The site on this glyoxalase-like domain-containing protein posed a mixed chemical problem. A proline-rich loop with few hydrogen-bond donors lay beside aromatic and aliphatic side chains, with polar and charged groups close by. A binder had to cover the nonpolar surface without leaving those groups buried and unpaired.

Target sequence: MAAVRHFQVTFDCADPEQVAQFWCAVLGYVVPPPPPGFDTWADFDRNLPQELQGSMFACQDPSGLGPRLFFQRVPEAKTVKNRVHLDVRVGEGLVGLERVEALEAECARLVALGAVRVRLIPADGIDESFIVMQDVEGNEFCLD

Starting minibinder, 90 residues: RNLREALEELLAGKSTQEERNAAIRNITDEEFVELKRLIERDFGVTDEQSAKLNRKAVIKILSTFAFALESMPPKKAEAKVEKFVKKLLQ

All structures and binding outcomes here were computed from models, and none was measured.

## Round 1: positions 25, 59, 84 and 87

Binding after the binder swaps Arg25Asp, Ile59Val, Phe84Arg and Lys87Ile was predicted to be far weaker than at the start. Originally, Arg25 and Ile59 rested against target Pro36, Phe84 met target Phe38 and Asn47, and Lys87 hydrogen-bonded to the target backbone at Arg46 and Leu48. The variant could not be placed reliably, and no single swap could be blamed. The starting design remained the current lead.

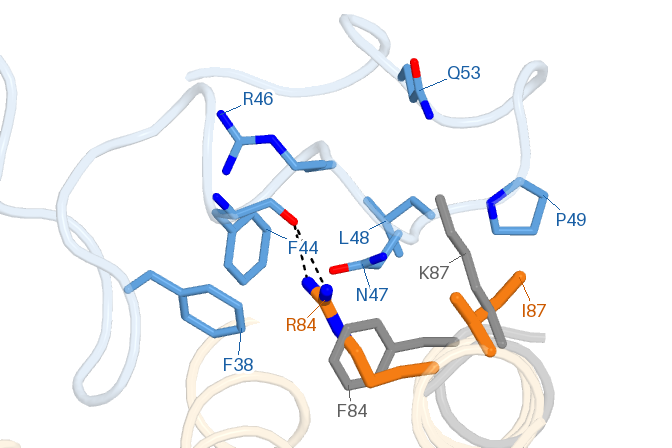
Phe84Arg and Lys87Ile near target Phe38, Arg46, Asn47 and Leu48, with old side chains gray, new ones orange and target residues blue. Throughout, dashed lines are the polar contacts of just the one model drawn; some don't hold up in repeat predictions, and the text doesn't count them.

## Round 2: positions 17, 21, 63 and 87

When the binder took on Gln17Ser, Asn21Asp, Ser63Leu and Lys87Leu, its predicted engagement was severely impaired. Gln17 had only grazed the target, but Asn21 had touched target Pro36, and Ser63 had hydrogen-bonded to that proline's backbone. No dependable complex emerged. Leucine side chains cannot form hydrogen bonds, a plausible liability at both 63 and 87.

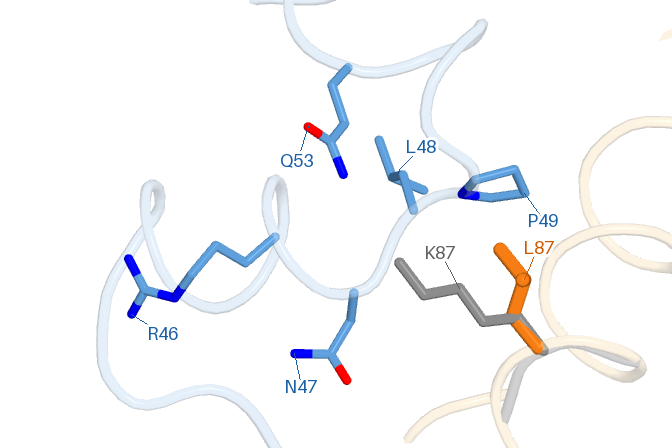
Lys87Leu, overlaid on the earlier design's pose, beside target Arg46, Asn47, Leu48 and Pro49.

## Round 3: position 63

As far as modelled binding went, Ser63Phe was highly detrimental. The small serine on helix 5 had nestled against target Pro35 and Pro36. Phenylalanine removed its hydroxyl and probably crowded the loop, though the variant's position was too uncertain to show a clash.

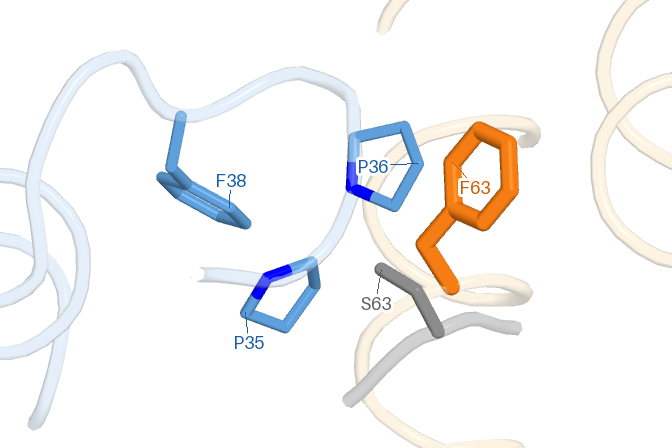
Ser63Phe beside target Pro35, Pro36 and Phe38.

## Round 4: position 87

Predicted binding after Lys87Trp was much weaker. This helix 6 lysine had lain along target Asn47, Leu48 and Pro49 while donating hydrogen bonds to the backbone. The variant found no convincing fit, perhaps because a rigid indole could not imitate a flexible chain tipped with an amine.

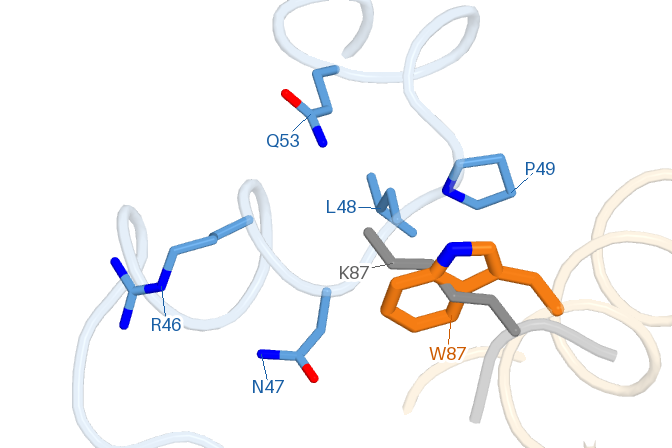
Lys87Trp beside target Arg46, Asn47, Leu48 and Pro49.

## Round 5: positions 17, 64, 83 and 84

With Gln17Leu, Thr64Leu, Lys83Val and Phe84Val, engagement was expected to be badly impaired. Thr64 had touched target Phe44, Lys83 had formed a salt bridge with target Glu51, and Phe84 had leaned on target Phe38. Losing the charge or the ring, or adding bulk at 64, might each have hurt, but there was no trustworthy structure to consult.

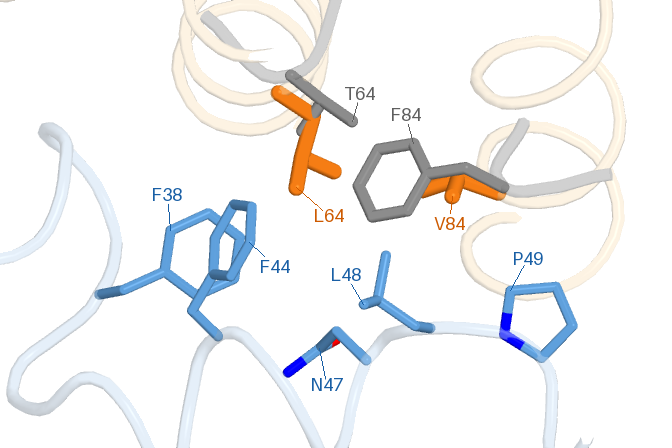
Phe84Val and Thr64Leu near target Phe38, Phe44 and Asn47.

## Round 6: position 15

For predicted binding, Ser15Pro was highly beneficial, and the variant became the current lead. Neither residue at this binder loop position kept a steady contact with the target. Elsewhere, binder Glu70 gained packing against target Arg68, Ser71 a backbone hydrogen bond with target Gln8, and Lys76 a hydrogen bond to target Gln72. Proline restricts backbone motion, so it may have helped indirectly by steadying the binder.

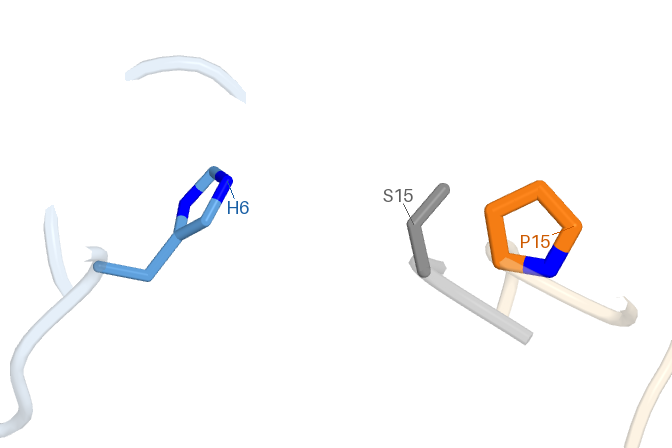
Ser15Pro shown with target His6.

## Round 7: positions 60, 64, 67 and 72

Binding after Lys60Thr, Thr64Val, Phe67Asp and Met72Trp was computed to be far weaker than the current lead's. Lys60 had lain against target Gly37 and Phe38, while Phe67 had sat among target Trp41, Phe44 and Met56. Met72 had been marginal. No reliable arrangement resulted. Putting a carboxylate in the ring's hydrophobic surroundings was a likely cost, though this round did not isolate it.

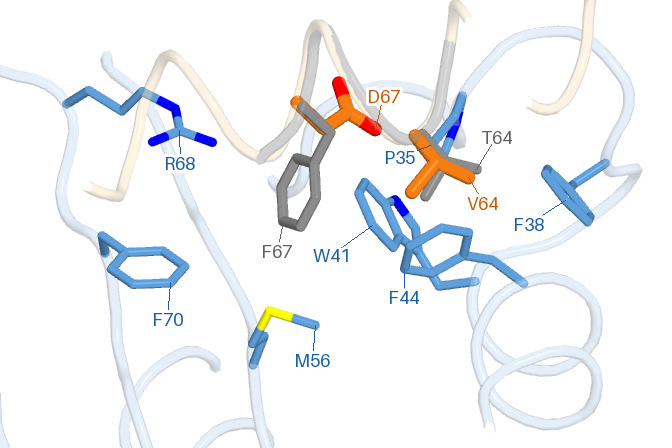
Phe67Asp and Thr64Val, overlaid on the earlier design's pose, near target Trp41, Phe44 and Met56.

## Round 8: positions 67, 71, 76 and 83

Once the binder took on Phe67Trp, Ser71Tyr, Lys76Asn and Lys83Tyr, its modelled engagement was greatly impaired. Trp67 reached target Leu48 but lost Trp41, suggesting that the larger ring sat differently. Tyr71 lacked the serine's backbone bond with target Gln8, Asn76 let go of target Gln72, and binder Lys87 lost its hold on target Leu48. Tyr83 settled against target Pro49, apparently too little compensation.

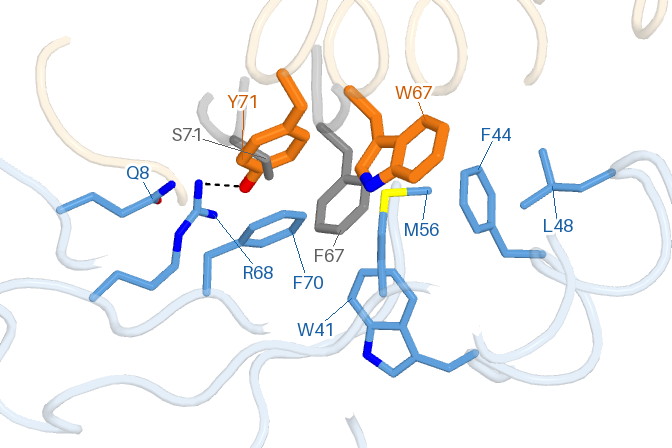
Phe67Trp and Ser71Tyr among target Gln8, Trp41, Phe44, Leu48 and Arg68.

## Round 9: positions 21, 63, 67 and 80

In terms of predicted binding, Asn21Asp, Ser63Gly, Phe67Tyr and Lys80Ile were together beneficial, and all joined Pro15 in the current lead. Asp21 still touched target Pro36, Tyr67 added target Pro35 to the ring's contacts, and binder Gln17 picked up target Pro33. Ile80 gave target Leu52 a wholly nonpolar partner. Gly63 only skimmed the prolines, so the serine's hydrogen bond was evidently dispensable here. This round alone could not assign the credit.

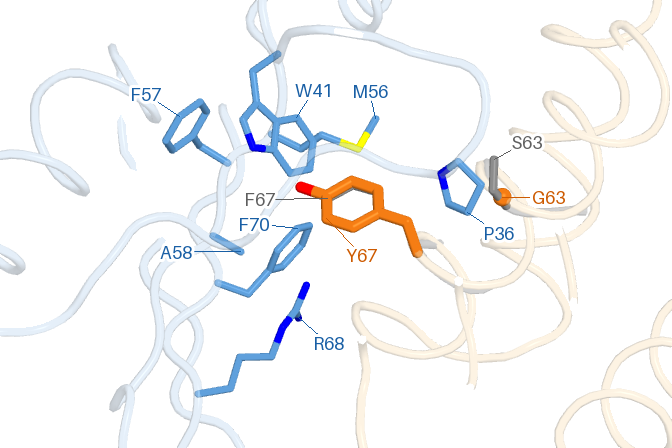
Phe67Tyr and Ser63Gly near target Pro36, Trp41 and Met56.

## Round 10: positions 60, 70, 83 and 88

Binding after Lys60Ala, Glu70Gln, Lys83Tyr and Leu88Arg was predicted to be much weaker. Ala60 retained target Gly37 and Phe38, and Tyr83 met target Leu48 and Pro49, while Arg88 had no lasting contact. Neutral Gln70 still touched target Arg68 but could not form the salt bridge. That loss may have mattered, as may the lost hydrogen bonds from binder Lys76 to target Gln72 and from binder Lys87 to target Leu48.

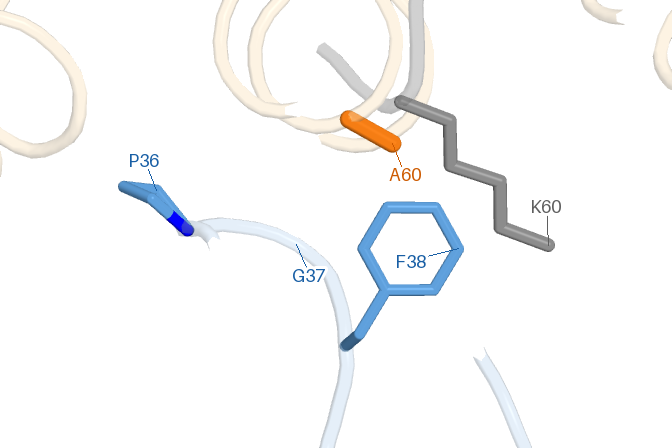
Lys60Ala beside target Pro36, Gly37 and Phe38.

## Round 11: position 67

With Tyr67Asp alone, the binder's engagement was expected to be sharply impaired. Aspartate kept target Pro35 but gave up Trp41, Phe44 and Met56, and binder Glu70 parted from target Arg68. A short, charged side chain seemed unable to cover this hydrophobic patch, supporting the suspicion from round 7.

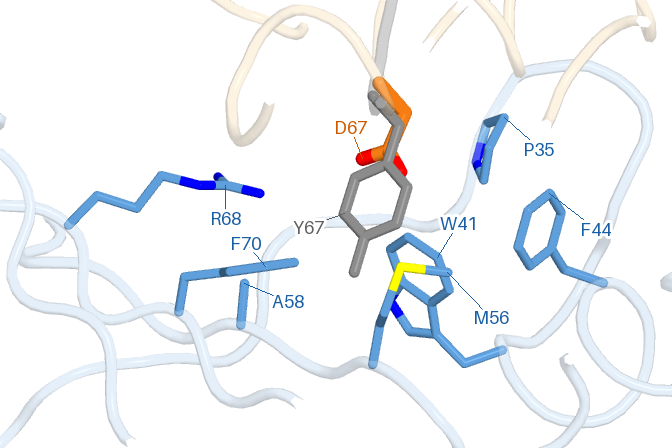
Tyr67Asp among target Pro35, Trp41, Phe44 and Met56.

## Round 12: positions 17, 21, 67 and 83

As far as computed binding went, Gln17Gly, Asp21Glu, Tyr67Phe and Lys83Arg were detrimental. Gly17 lost target Pro33, while Glu21 and Phe67 kept their predecessors' partners. Arg83 gained a salt bridge with target Glu51 and contact with Leu52, but these did not rescue the set. Glycine's tendency to loosen helices may have contributed.

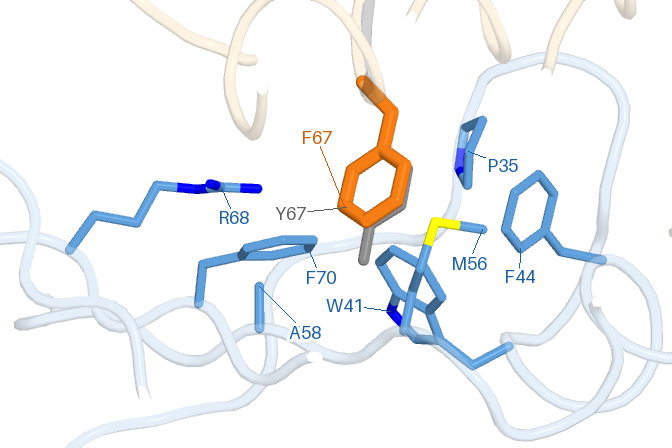
Tyr67Phe near target Pro35, Trp41, Phe44 and Met56.

## Round 13: position 25

Predicted binding after Arg25Leu was about the same, and the swap was not kept. Leucine rested on target Pro36, which arginine had only brushed in the current lead, and binder Ile80 reached target Met56. Binder Asp21, Ile24 and Ile59 already covered that proline, perhaps leaving little to gain.

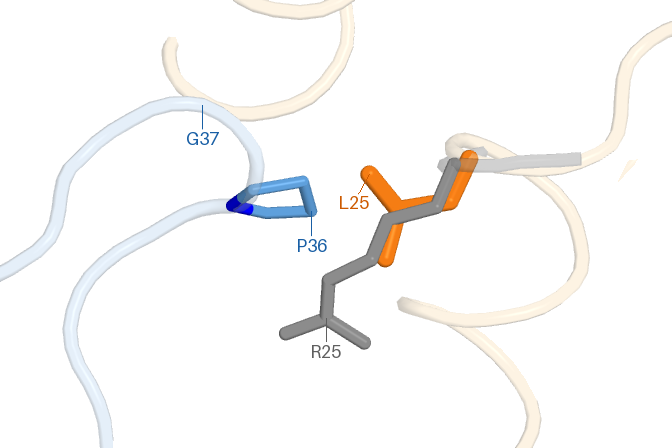
Arg25Leu beside target Pro36 and Gly37.

## Round 14: positions 21, 37, 67 and 71

When the binder took on Asp21Asn, Arg37Lys, Tyr67Phe and Ser71Asn, its predicted engagement was impaired. Asn21 stayed on target Pro36, Phe67 added target Phe70, and binder position 37 had no stable contact either way. Asn71 lost the serine's hydrogen bond to target Arg68, and binder Glu70 lost its packing there. Poorer pairing with that arginine was a possible cause, although binder Gln17 gained a hydrogen bond to it.

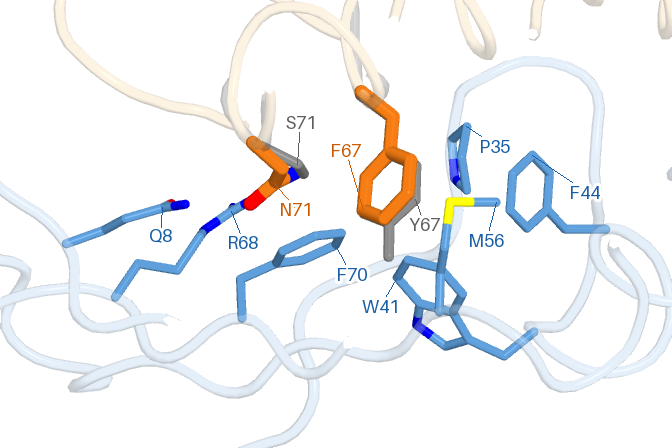
Tyr67Phe and Ser71Asn near target Gln8, Trp41, Arg68 and Phe70.

## Round 15: positions 17, 71, 80 and 83

For modelled binding, Gln17Met, Ser71Glu, Ile80Met and Lys83Ala were strongly detrimental. The methionines retained target Pro33 and Leu52, Ala83 touched target Pro49, and Glu71 formed a salt bridge with target Arg68. However, binder Glu70 lost its packing against that arginine, Lys76 its bond to target Gln72, and Lys87 its contact with target Pro49. These mixed changes did not clearly explain so large a drop.

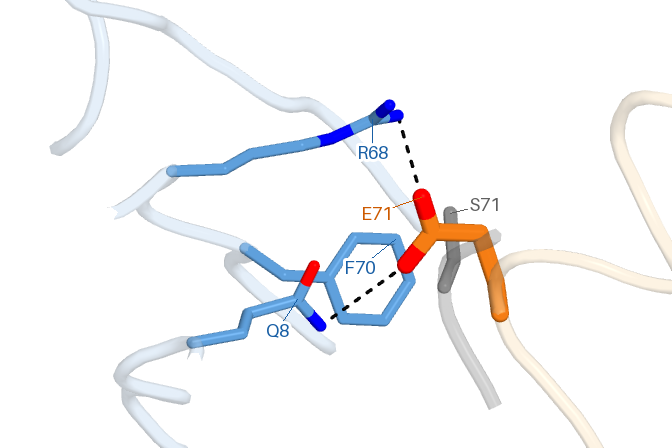
Ser71Glu beside target Gln8, Arg68 and Phe70.

## Round 16: position 67

Binding after Tyr67Phe alone was computed to be essentially unchanged, and the current lead kept tyrosine. Both rings contacted target Pro35, Trp41, Phe44 and Met56, though binder Gln17 lost target Pro33 and Lys87 lost target Pro49. The hydroxyl thus seemed unimportant, pointing to the accompanying swaps for the gain in round 9 and the declines in rounds 12 and 14.

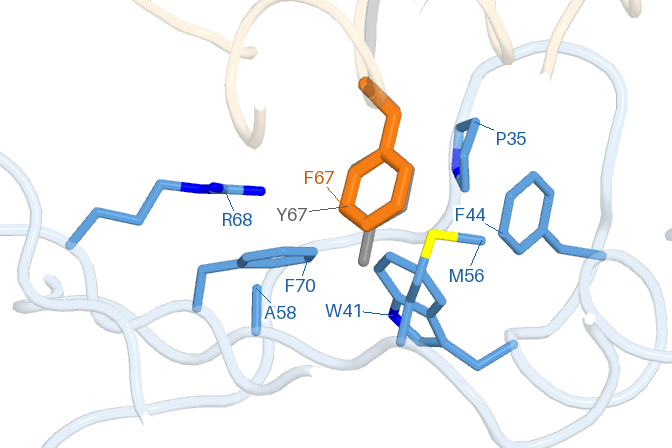
Tyr67Phe among target Pro35, Trp41, Phe44 and Met56.

## Round 17: positions 24, 63, 71 and 87

With Ile24Thr, Gly63Glu, Ser71Asn and Lys87Ser, engagement was predicted to be severely impaired. Ile24 had covered target Pro36, and Ser71 had bonded to target Arg68. The variant had no well-defined placement. Glutamate may have crowded the prolines beside Gly63, and serine was probably too short to reach the target backbone as Lys87 had.

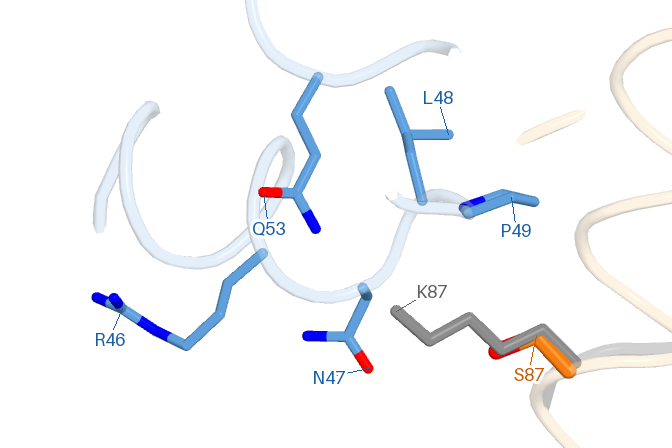
Lys87Ser beside target Arg46, Asn47, Leu48 and Pro49.

## What the predictions favored

The best design came from round 9. It carried Ser15Pro, Asn21Asp, Ser63Gly, Phe67Tyr and Lys80Ile, had a confidently modelled interface, and was predicted to bind far better than the start.

Final sequence: RNLREALEELLAGKPTQEERDAAIRNITDEEFVELKRLIERDFGVTDEQSAKLNRKAVIKILGTFAYALESMPPKKAEAIVEKFVKKLLQ

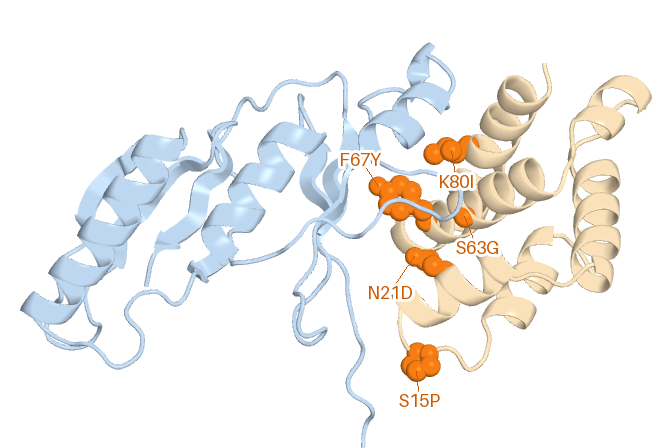
The final complex, with the target pale blue, the binder pale orange and side chains that differ from the start as orange spheres.

The predictions favored phenylalanine or tyrosine at binder position 67, against target Trp41, Phe44 and Met56. They favored glycine or serine at 63 beside the proline loop, with binder residues 21, 24 and 59 covering target Pro36, and lysine at 87 reaching the target backbone. Proline at 15 helped without a steady contact of its own.

On less direct evidence from grouped swaps, they favored binder Ile80 against target Leu52, Phe84 against target Phe38, and a polar set of Glu70, Ser71 and Lys76 facing target Arg68, Gln8 and Gln72. They argued against bulk at 63, aspartate at 67 and replacing Lys87, and a new salt bridge did not ensure a better design.